# Interface substitutions in a minibinder against 5-carboxymethyl-2-hydroxymuconate isomerase

The target is 5-carboxymethyl-2-hydroxymuconate isomerase from Pseudomonadota.

Target sequence: MPHLVVEYSRSVENTYDVKVIMDVVFEAGVSSGIMKAEDIKVRALAYDHYRLGGGLTSFLHLGAYLLTGRTPEQKEHFSTLMRSRLADHFPEIESISIDVRDMDPVAYKKRLLSDE

Starting binder sequence: GEEGRRPLSTNQWEDAAARFFDEQERARLPSLSPEEAADALGKMIIFHVLFLRKIRAIESATLDEIRALFDRDFAAYAREHGIR

In silico complex, binder last:
């Protein structure tokens, strides 16, 4: 059920392939030990228009939306691991940030066609 | 990171600690049964966060010093918690 949502400045594409970025995010999610590969949904959205403080010219932000049940330690481990992997693979992205949010355990609903 | 900014230096150490964690995971978990690996990984995740808290309190250190601290503390933790 993890939704891993990448938002980034279009300038990132001058250097890096977004498919590779999504693969790194997917694999770091699995490596974190807090989510299963079959449950992960990764997607990316480029922004053509943005303004960044501090003279920065590029960003990548990951919003990770998880079901409840992970400990604060599991979440911090995930976010720190993810930031490290993204920084290592994409060193020219100037601002990398990760946020982790719990989804509503009652209101979140999913359906797979294959389960019918 | 920008020079003279403490949080940026801390980020570099945290990123290094994550790499050191990955090294320990790769060295230990593949030789364990699935049940043993899951147990070890849970303990290692706790260590990782405890170590992050420790390095955030450090005023000044080189990356080599952070590596040495990680290796020493993890070795002690692994012995204490039965991580092979």
């Amino acid at each position: 059920m993890p939704h891993l949502v990448v938002e980034y400045s279009r300038s990132v594409e001058n250097t890096y392939d977004v498919k590779v970025i999504m693969d790194v995010v997917f694999e770091a999610g699995v490596s974190s030990g807090i989510m299963k590969a079959e449950d992960i949904k990764v997607r990316a959205l480029a922004y053509d228009h943005y303004r960044l403080g501090g003279g920065l010219t590029s960003f990548l932000h990951l919003g990770a939306y998880l079901l409840t049940g992970r400990t604060p330690e599991q979440k911090e481990h995930f976010s720190t691991l993810m930031r490290s992997r993204l920084a290592d693979h994409f060193p020219e992205i100037e601002s990398i940030s990760i946020d982790v949010r719990d989804m509503d355990p009652v209101a979140y609903k999913k359906r797979l066609l294959s389960d019918e | 990171g920008e020079e003279g900014r403490r949080p940026l230096s801390t980020n570099q150490w945290e990123d290094a600690a994550a790499r050191f964690f990955d090294e320990q995971e790769r060295a230990r978990l593949p030789s364990l049964s699935p049940e043993e690996a899951a147990d070890a990984l849970g303990k290692m995740i706790i260590f990782h966060v405890l170590f992050l808290r420790k390095i955030r309190a450090i005023e000044s250190a080189t990356l080599d010093e952070i590596r040495a601290l990680f290796d020493r503390d993890f070795a002690a933790y692994a012995r204490e918690h039965g991580i092979r």

All structures and binding effects described here are computed, not measured.

## Round 1: D15->S + R26->W

In the binder's first helix, D15 forms a salt bridge with target R83 and meets target S84 through packing and a backbone hydrogen bond. Binder R26 has no consistent partner. Predicted affinity is much lower, and the starting design remains the incumbent. The variant cannot be placed reliably, possibly because short, neutral serine cannot replace the charge pairing, although the bulky tryptophan may contribute.

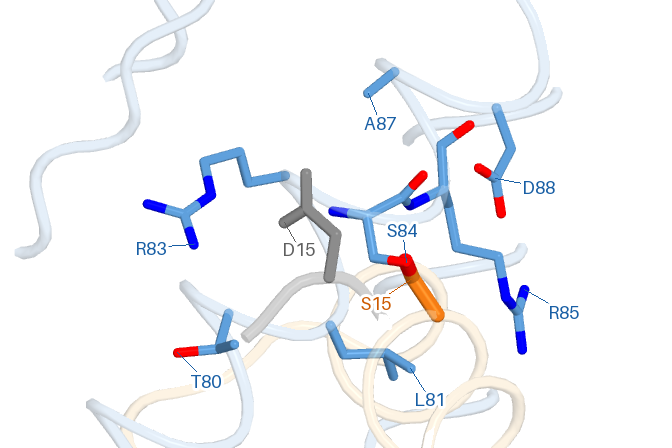
D15->S overlaid on the incumbent near target R83 and S84, with the old side chain gray, the new one orange and target residues blue. These views use one predicted model apiece and draw its polar contacts as dashes; the discussion ignores those that don't recur across predictions.

## Round 2: R19->K + I45->L

Binder R19 pairs with target D88, while I45, in the second helix, rests against target Q74 and H77. The result is a large predicted loss. No dependable binding arrangement emerges. Charge and hydrophobicity are preserved, so side-chain shape may matter at one or both positions.

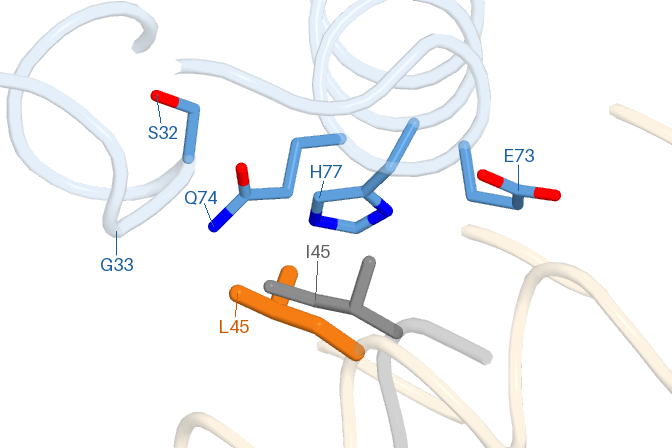
I45->L beside target Q74 and H77.

## Round 3: F21->W + E25->Q

On the first helix, F21 lies against target H77 and E25 grazes target S31. The modelled interaction gets stronger, and this variant becomes the incumbent. W21 keeps the H77 contact, and Q25 brushes target S31 and R85. Binder L41 and I46 also gain packing against target G33 and E73, respectively. The larger ring may help seat the helices, but its effect cannot be separated from removing the charge at position 25.

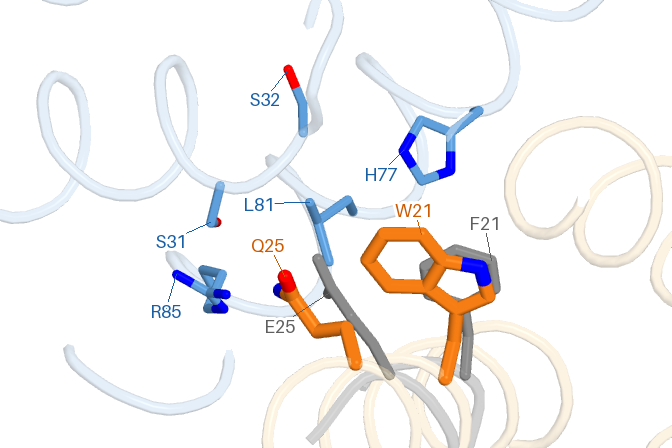
F21->W + E25->Q with target S31, H77, L81 and R85.

## Round 4: E14->W + A18->N

First-helix residue E14 forms a salt bridge with target R83, and nearby A18 touches target L81. The pair is computed to be strongly unfavorable. The binder has no well-defined placement. Plausibly, losing the acid and bringing a polar amide against leucine both carry a cost.

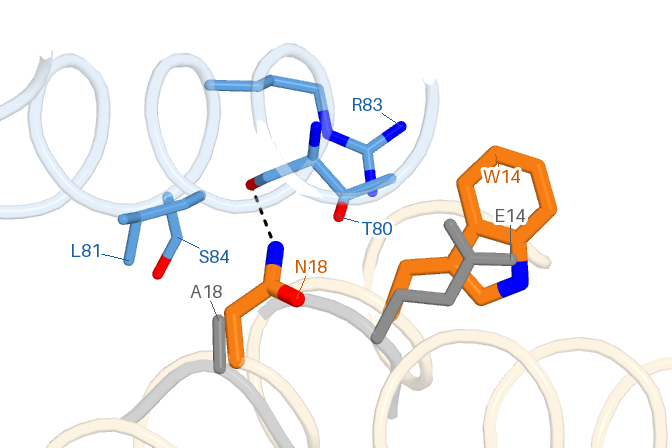
E14->W + A18->N near target L81 and R83.

## Round 5: N11->D + D15->V + L52->Q

Binder N11 hydrogen-bonds to and leans on target R83, D15 engages target R83 and S84, and second-helix L52 contacts target T80. The variant is expected to be a much weaker binder. Its contacts are unresolved. An acid at position 11 may be no replacement for one at 15, and glutamine may suit the T80 contact less well than leucine.

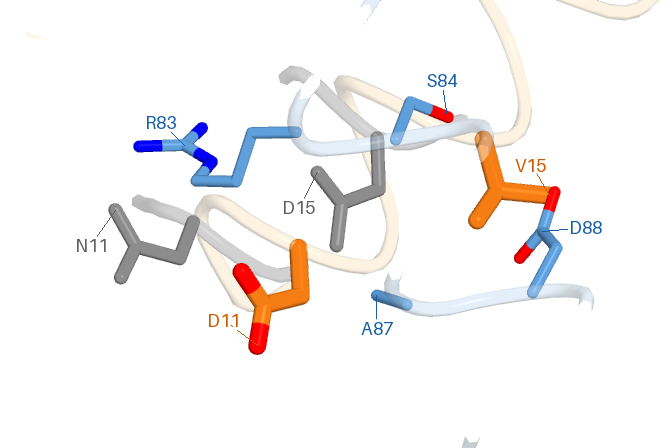
N11->D + D15->V overlaid on the incumbent near target R83 and S84.

## Round 6: A18->V + L41->H + H48->S

Binder A18 touches target L81. On the second helix, L41 meets target G33, while H48 hydrogen-bonds to target H77 and lies against both H77 and T80. Predicted affinity is far lower.

V18 reaches target T80 and L81, H41 retains G33, and S48 keeps its H77 interactions but loses T80. Binder I46 also separates from target E73, and V49 from target E76 and H77. Looser packing along the second helix is a likely cause, despite the surviving hydrogen bond.

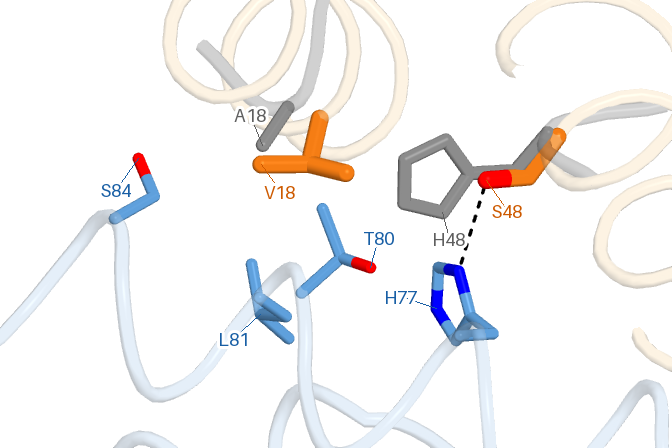
A18->V + H48->S with target H77, T80 and L81.

## Round 7: R19->K + V49->K

Binder R19 pairs with target D88, and second-helix V49 sits against target E73, E76 and H77. The modelled interaction gets weaker. K19 preserves the salt bridge, while K49 keeps E73, forms a salt bridge with E76 and loses H77. Binder A18 and D22 gain contacts with target T80 and L81, respectively. The added charge pair may not repay the loss of compact nonpolar packing, or lysine may be a poorer partner for D88.

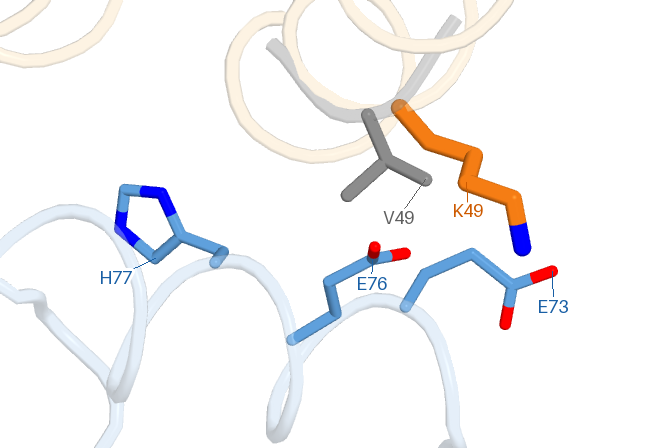
V49->K beside target E73, E76 and H77.

## Round 8: D15->Y + H48->R + L52->H

In the incumbent, D15 engages target R83 and S84, H48 contacts target H77 and T80, and L52 also touches T80. A large predicted loss follows. No reliable complex is obtained. Tyrosine removes a negative charge facing R83, and the bulkier replacements may crowd the target helix.

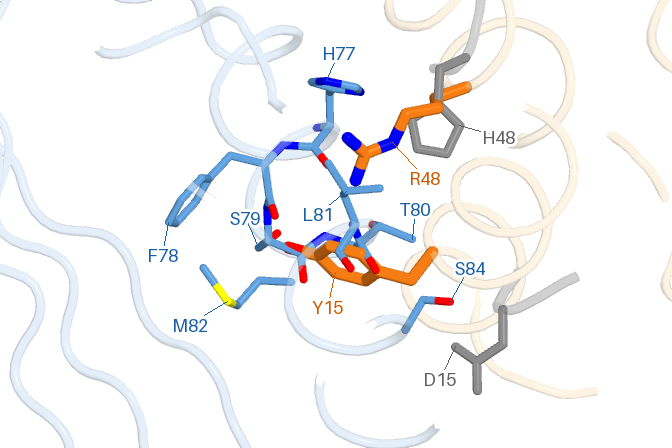
D15->Y + H48->R overlaid on the incumbent near target H77, T80 and S84.

## Round 9: E14->D + I45->S + R56->K

Binder E14 and second-helix R56 form salt bridges with target R83 and E76, respectively, while I45 covers target Q74 and H77. The combination is computed to be highly unfavorable. The binding geometry is uncertain. Serine offers little nonpolar surface, and the shorter charged side chains may struggle to reach their partners.

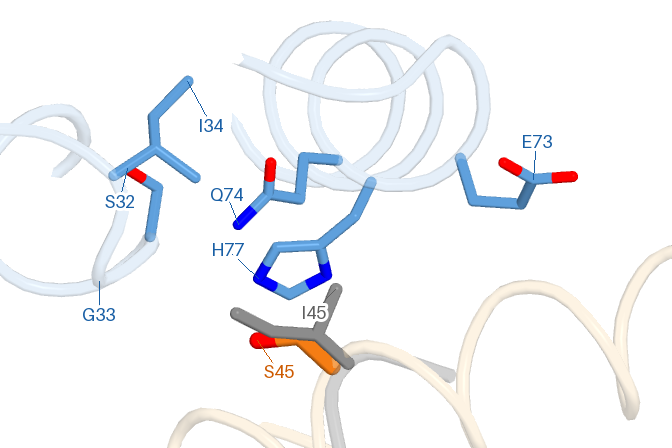
I45->S near target G33, Q74 and H77.

## Round 10: W21->L + H48->W

Binder W21 and H48 both lie against target H77, with H48 adding a hydrogen bond and a contact to target T80. The modelled interaction gets much weaker. The binder finds no settled position, perhaps because the fit around H77 depends on a broad ring at 21 and a compact polar ring at 48.

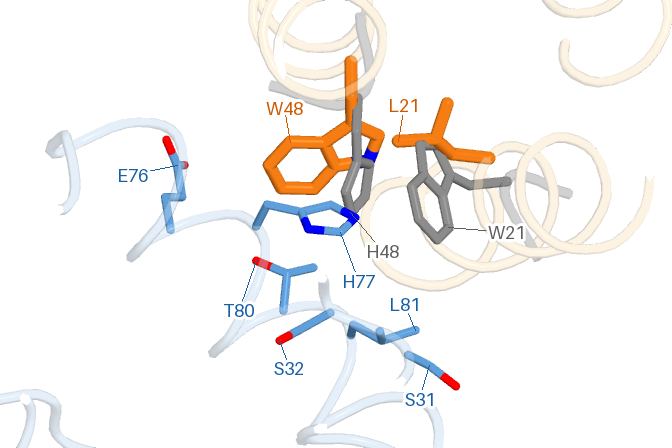
W21->L + H48->W around target H77, T80 and L81.

## Round 11: D22->N + I45->A + H48->M

First-helix D22 pairs with target R85. Binder I45 contacts target Q74 and H77, and H48 contacts target H77 and T80. This variant is expected to be a far weaker binder. New contacts cannot be assigned, but alanine's small size and methionine's poor hydrogen bonding could both undermine the hold on H77.

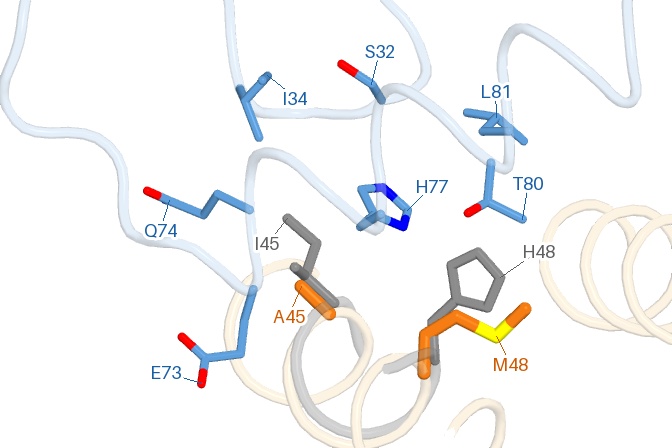
I45->A + H48->M overlaid on the incumbent near target Q74, H77 and T80.

## Round 12: D22->N + L41->R

Binder D22 forms a salt bridge with target R85, and L41 rests on G33 in a target loop. Predicted affinity is about the same, so the incumbent stays. N22 only skims target S31 and R85, while R41 maintains the G33 contact. The salt bridge appears dispensable, unless arginine offsets its loss.

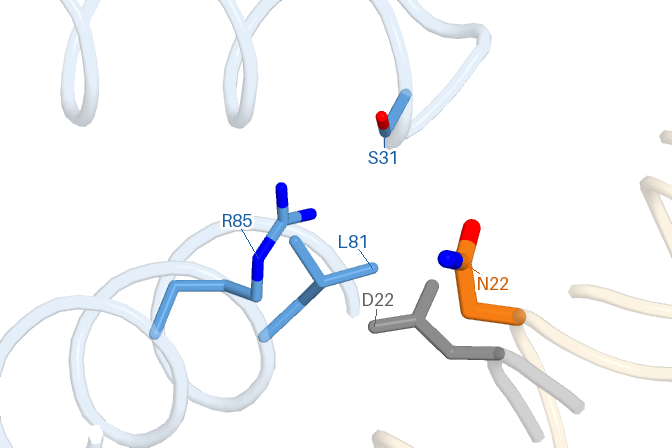
D22->N with target S31, L81 and R85.

## Round 13: N11->Q + R19->K + R56->Y

Binder N11 hydrogen-bonds to target R83, while R19 and R56 pair with target D88 and E76. The predicted loss is large. The variant's orientation is unresolved. Tyrosine cannot supply a positive charge opposite E76, which may compound any cost of changing D88's partner.

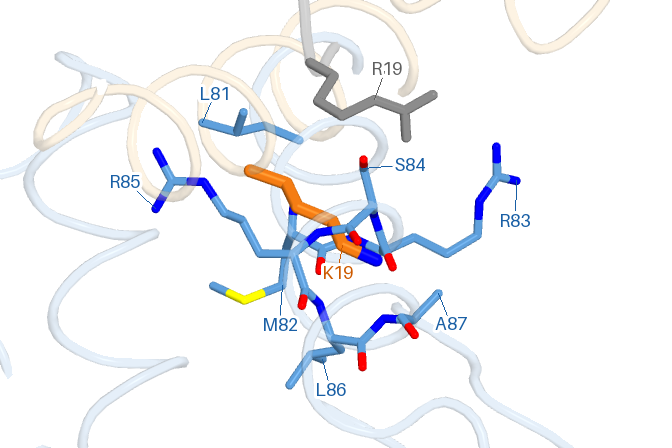
R19->K overlaid on the incumbent near target S84, R85 and A87.

## Round 14: E14->D + I45->E + R53->K

Binder E14 pairs with target R83, second-helix R53 pairs with target E73, and I45 lies on target Q74 and H77. Predicted affinity is much lower. No trustworthy arrangement is found. Glutamate puts a charge in a packing position near the acidic E73, a plausible penalty alongside the shortening of both salt-bridge partners.

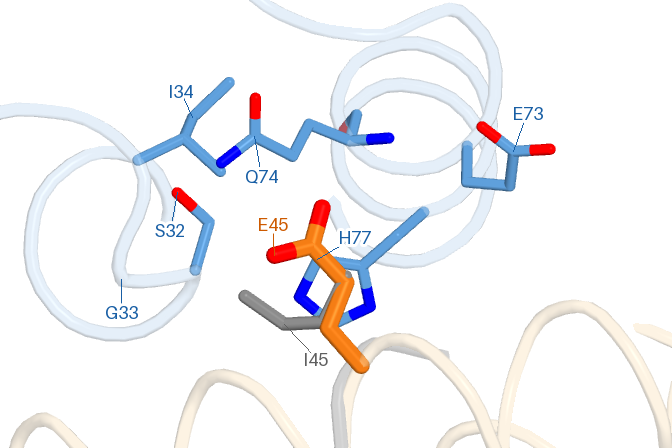
I45->E overlaid on the incumbent near target E73, Q74 and H77.

## Round 15: I45->Q + V49->M

Binder I45 and V49, a helical turn apart, together cover target E73, Q74, E76 and H77. These substitutions are computed to be very unfavorable. The complex is poorly defined. Longer, flexible side chains may fail to reproduce the fit of compact, beta-branched ones.

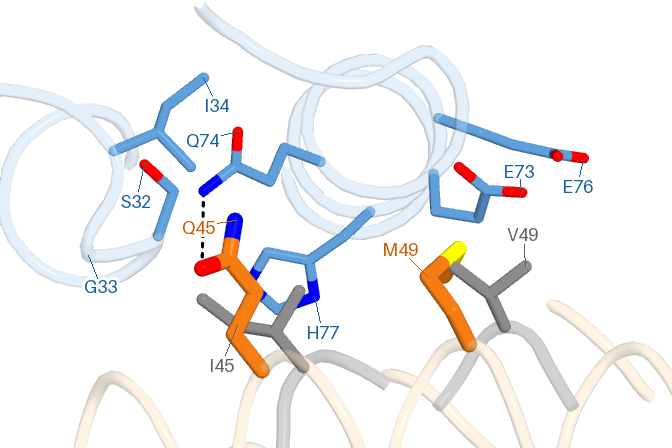
I45->Q + V49->M facing target E73, Q74, E76 and H77.

## Round 16: N11->Q + D22->T + L41->M

Binder N11 touches and hydrogen-bonds to target R83, D22 pairs with target R85, and L41 contacts target G33. The result is a large predicted gain, and all three substitutions enter the incumbent.

Q11 lies against R83 without the hydrogen bond, T22 hydrogen-bonds to R85 in place of the salt bridge, and M41 stays on G33. These contacts do not readily explain the gain. Flexible methionine may fit the loop better, or glutamine may favor the helix, but no single substitution can be credited.

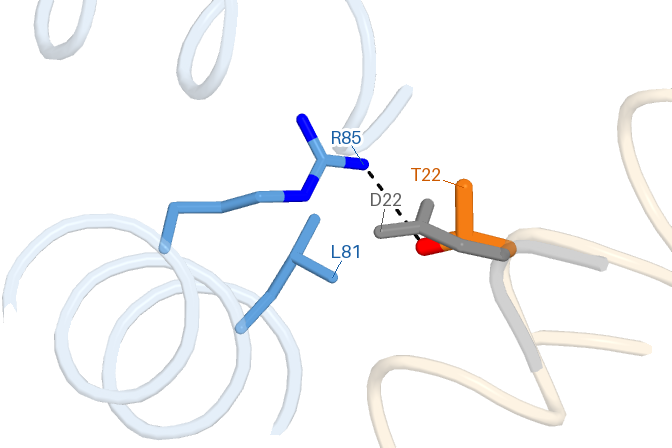
D22->T beside target L81 and R85.

## Round 17: I45->V + R53->L

Binder I45 rests against target Q74 and H77, and R53 forms a salt bridge with target E73. The modelled interaction gets far weaker than the new incumbent's. The binder cannot be positioned with confidence. Leucine removes the charge pairing and valine trims the packing surface, so either could be responsible.

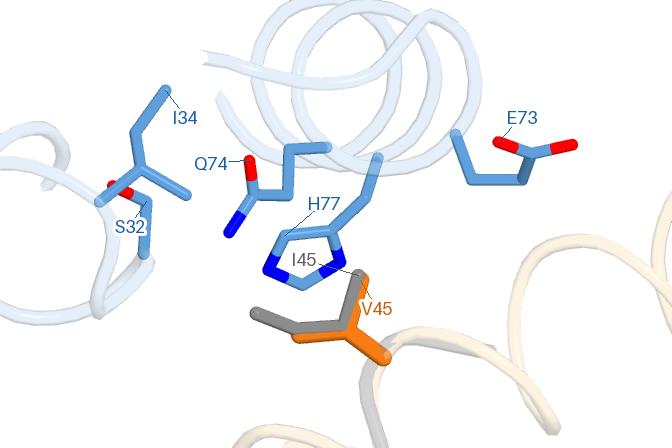
I45->V overlaid on the incumbent near target E73, Q74 and H77.

## Final design

The best design comes from round 16 and carries N11->Q + F21->W + D22->T + E25->Q + L41->M. It is expected to be a much stronger binder than the start, and its interface is modelled with confidence.

Final binder sequence: GEEGRRPLSTQQWEDAAARFWTEQQRARLPSLSPEEAADAMGKMIIFHVLFLRKIRAIESATLDEIRALFDRDFAAYAREHGIR

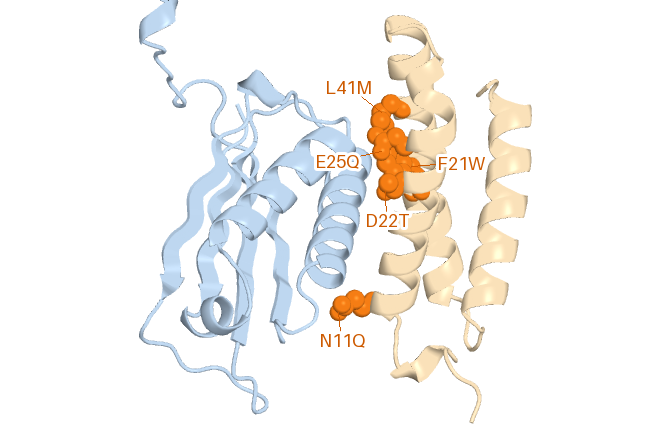
The final complex, with the target pale blue, the binder pale orange and side chains that differ from the start as orange spheres.

## What the predictions favor

The predictions favor close packing along the target helix around H77, T80 and L81. The binder supplies a large aromatic at 21, a small alanine at 18, a hydrogen-bonding histidine at 48, and branched hydrophobic residues at 45, 49 and 52. Complementary charges flank this patch: binder E14 and D15 face target R83, while binder R19, R53 and R56 face target D88, E73 and E76, respectively.

The remaining contacts appear more adaptable. Neutral polar residues are favored at binder positions 11, 22 and 25, with Q25 hydrogen-bonding to the backbone of target S31 in the final model. Methionine at 41 suits the target's G33 loop.

Because substitutions always come in groups, individual preferences remain inferences. Still, every variant that alters binder I45 or H48, or either acid facing target R83, shows a large predicted loss. The predictions argue against reshaping the central packing residues, making the hydrophobic ones polar, or shortening or neutralizing the flanking charges, even when a substitution looks conservative.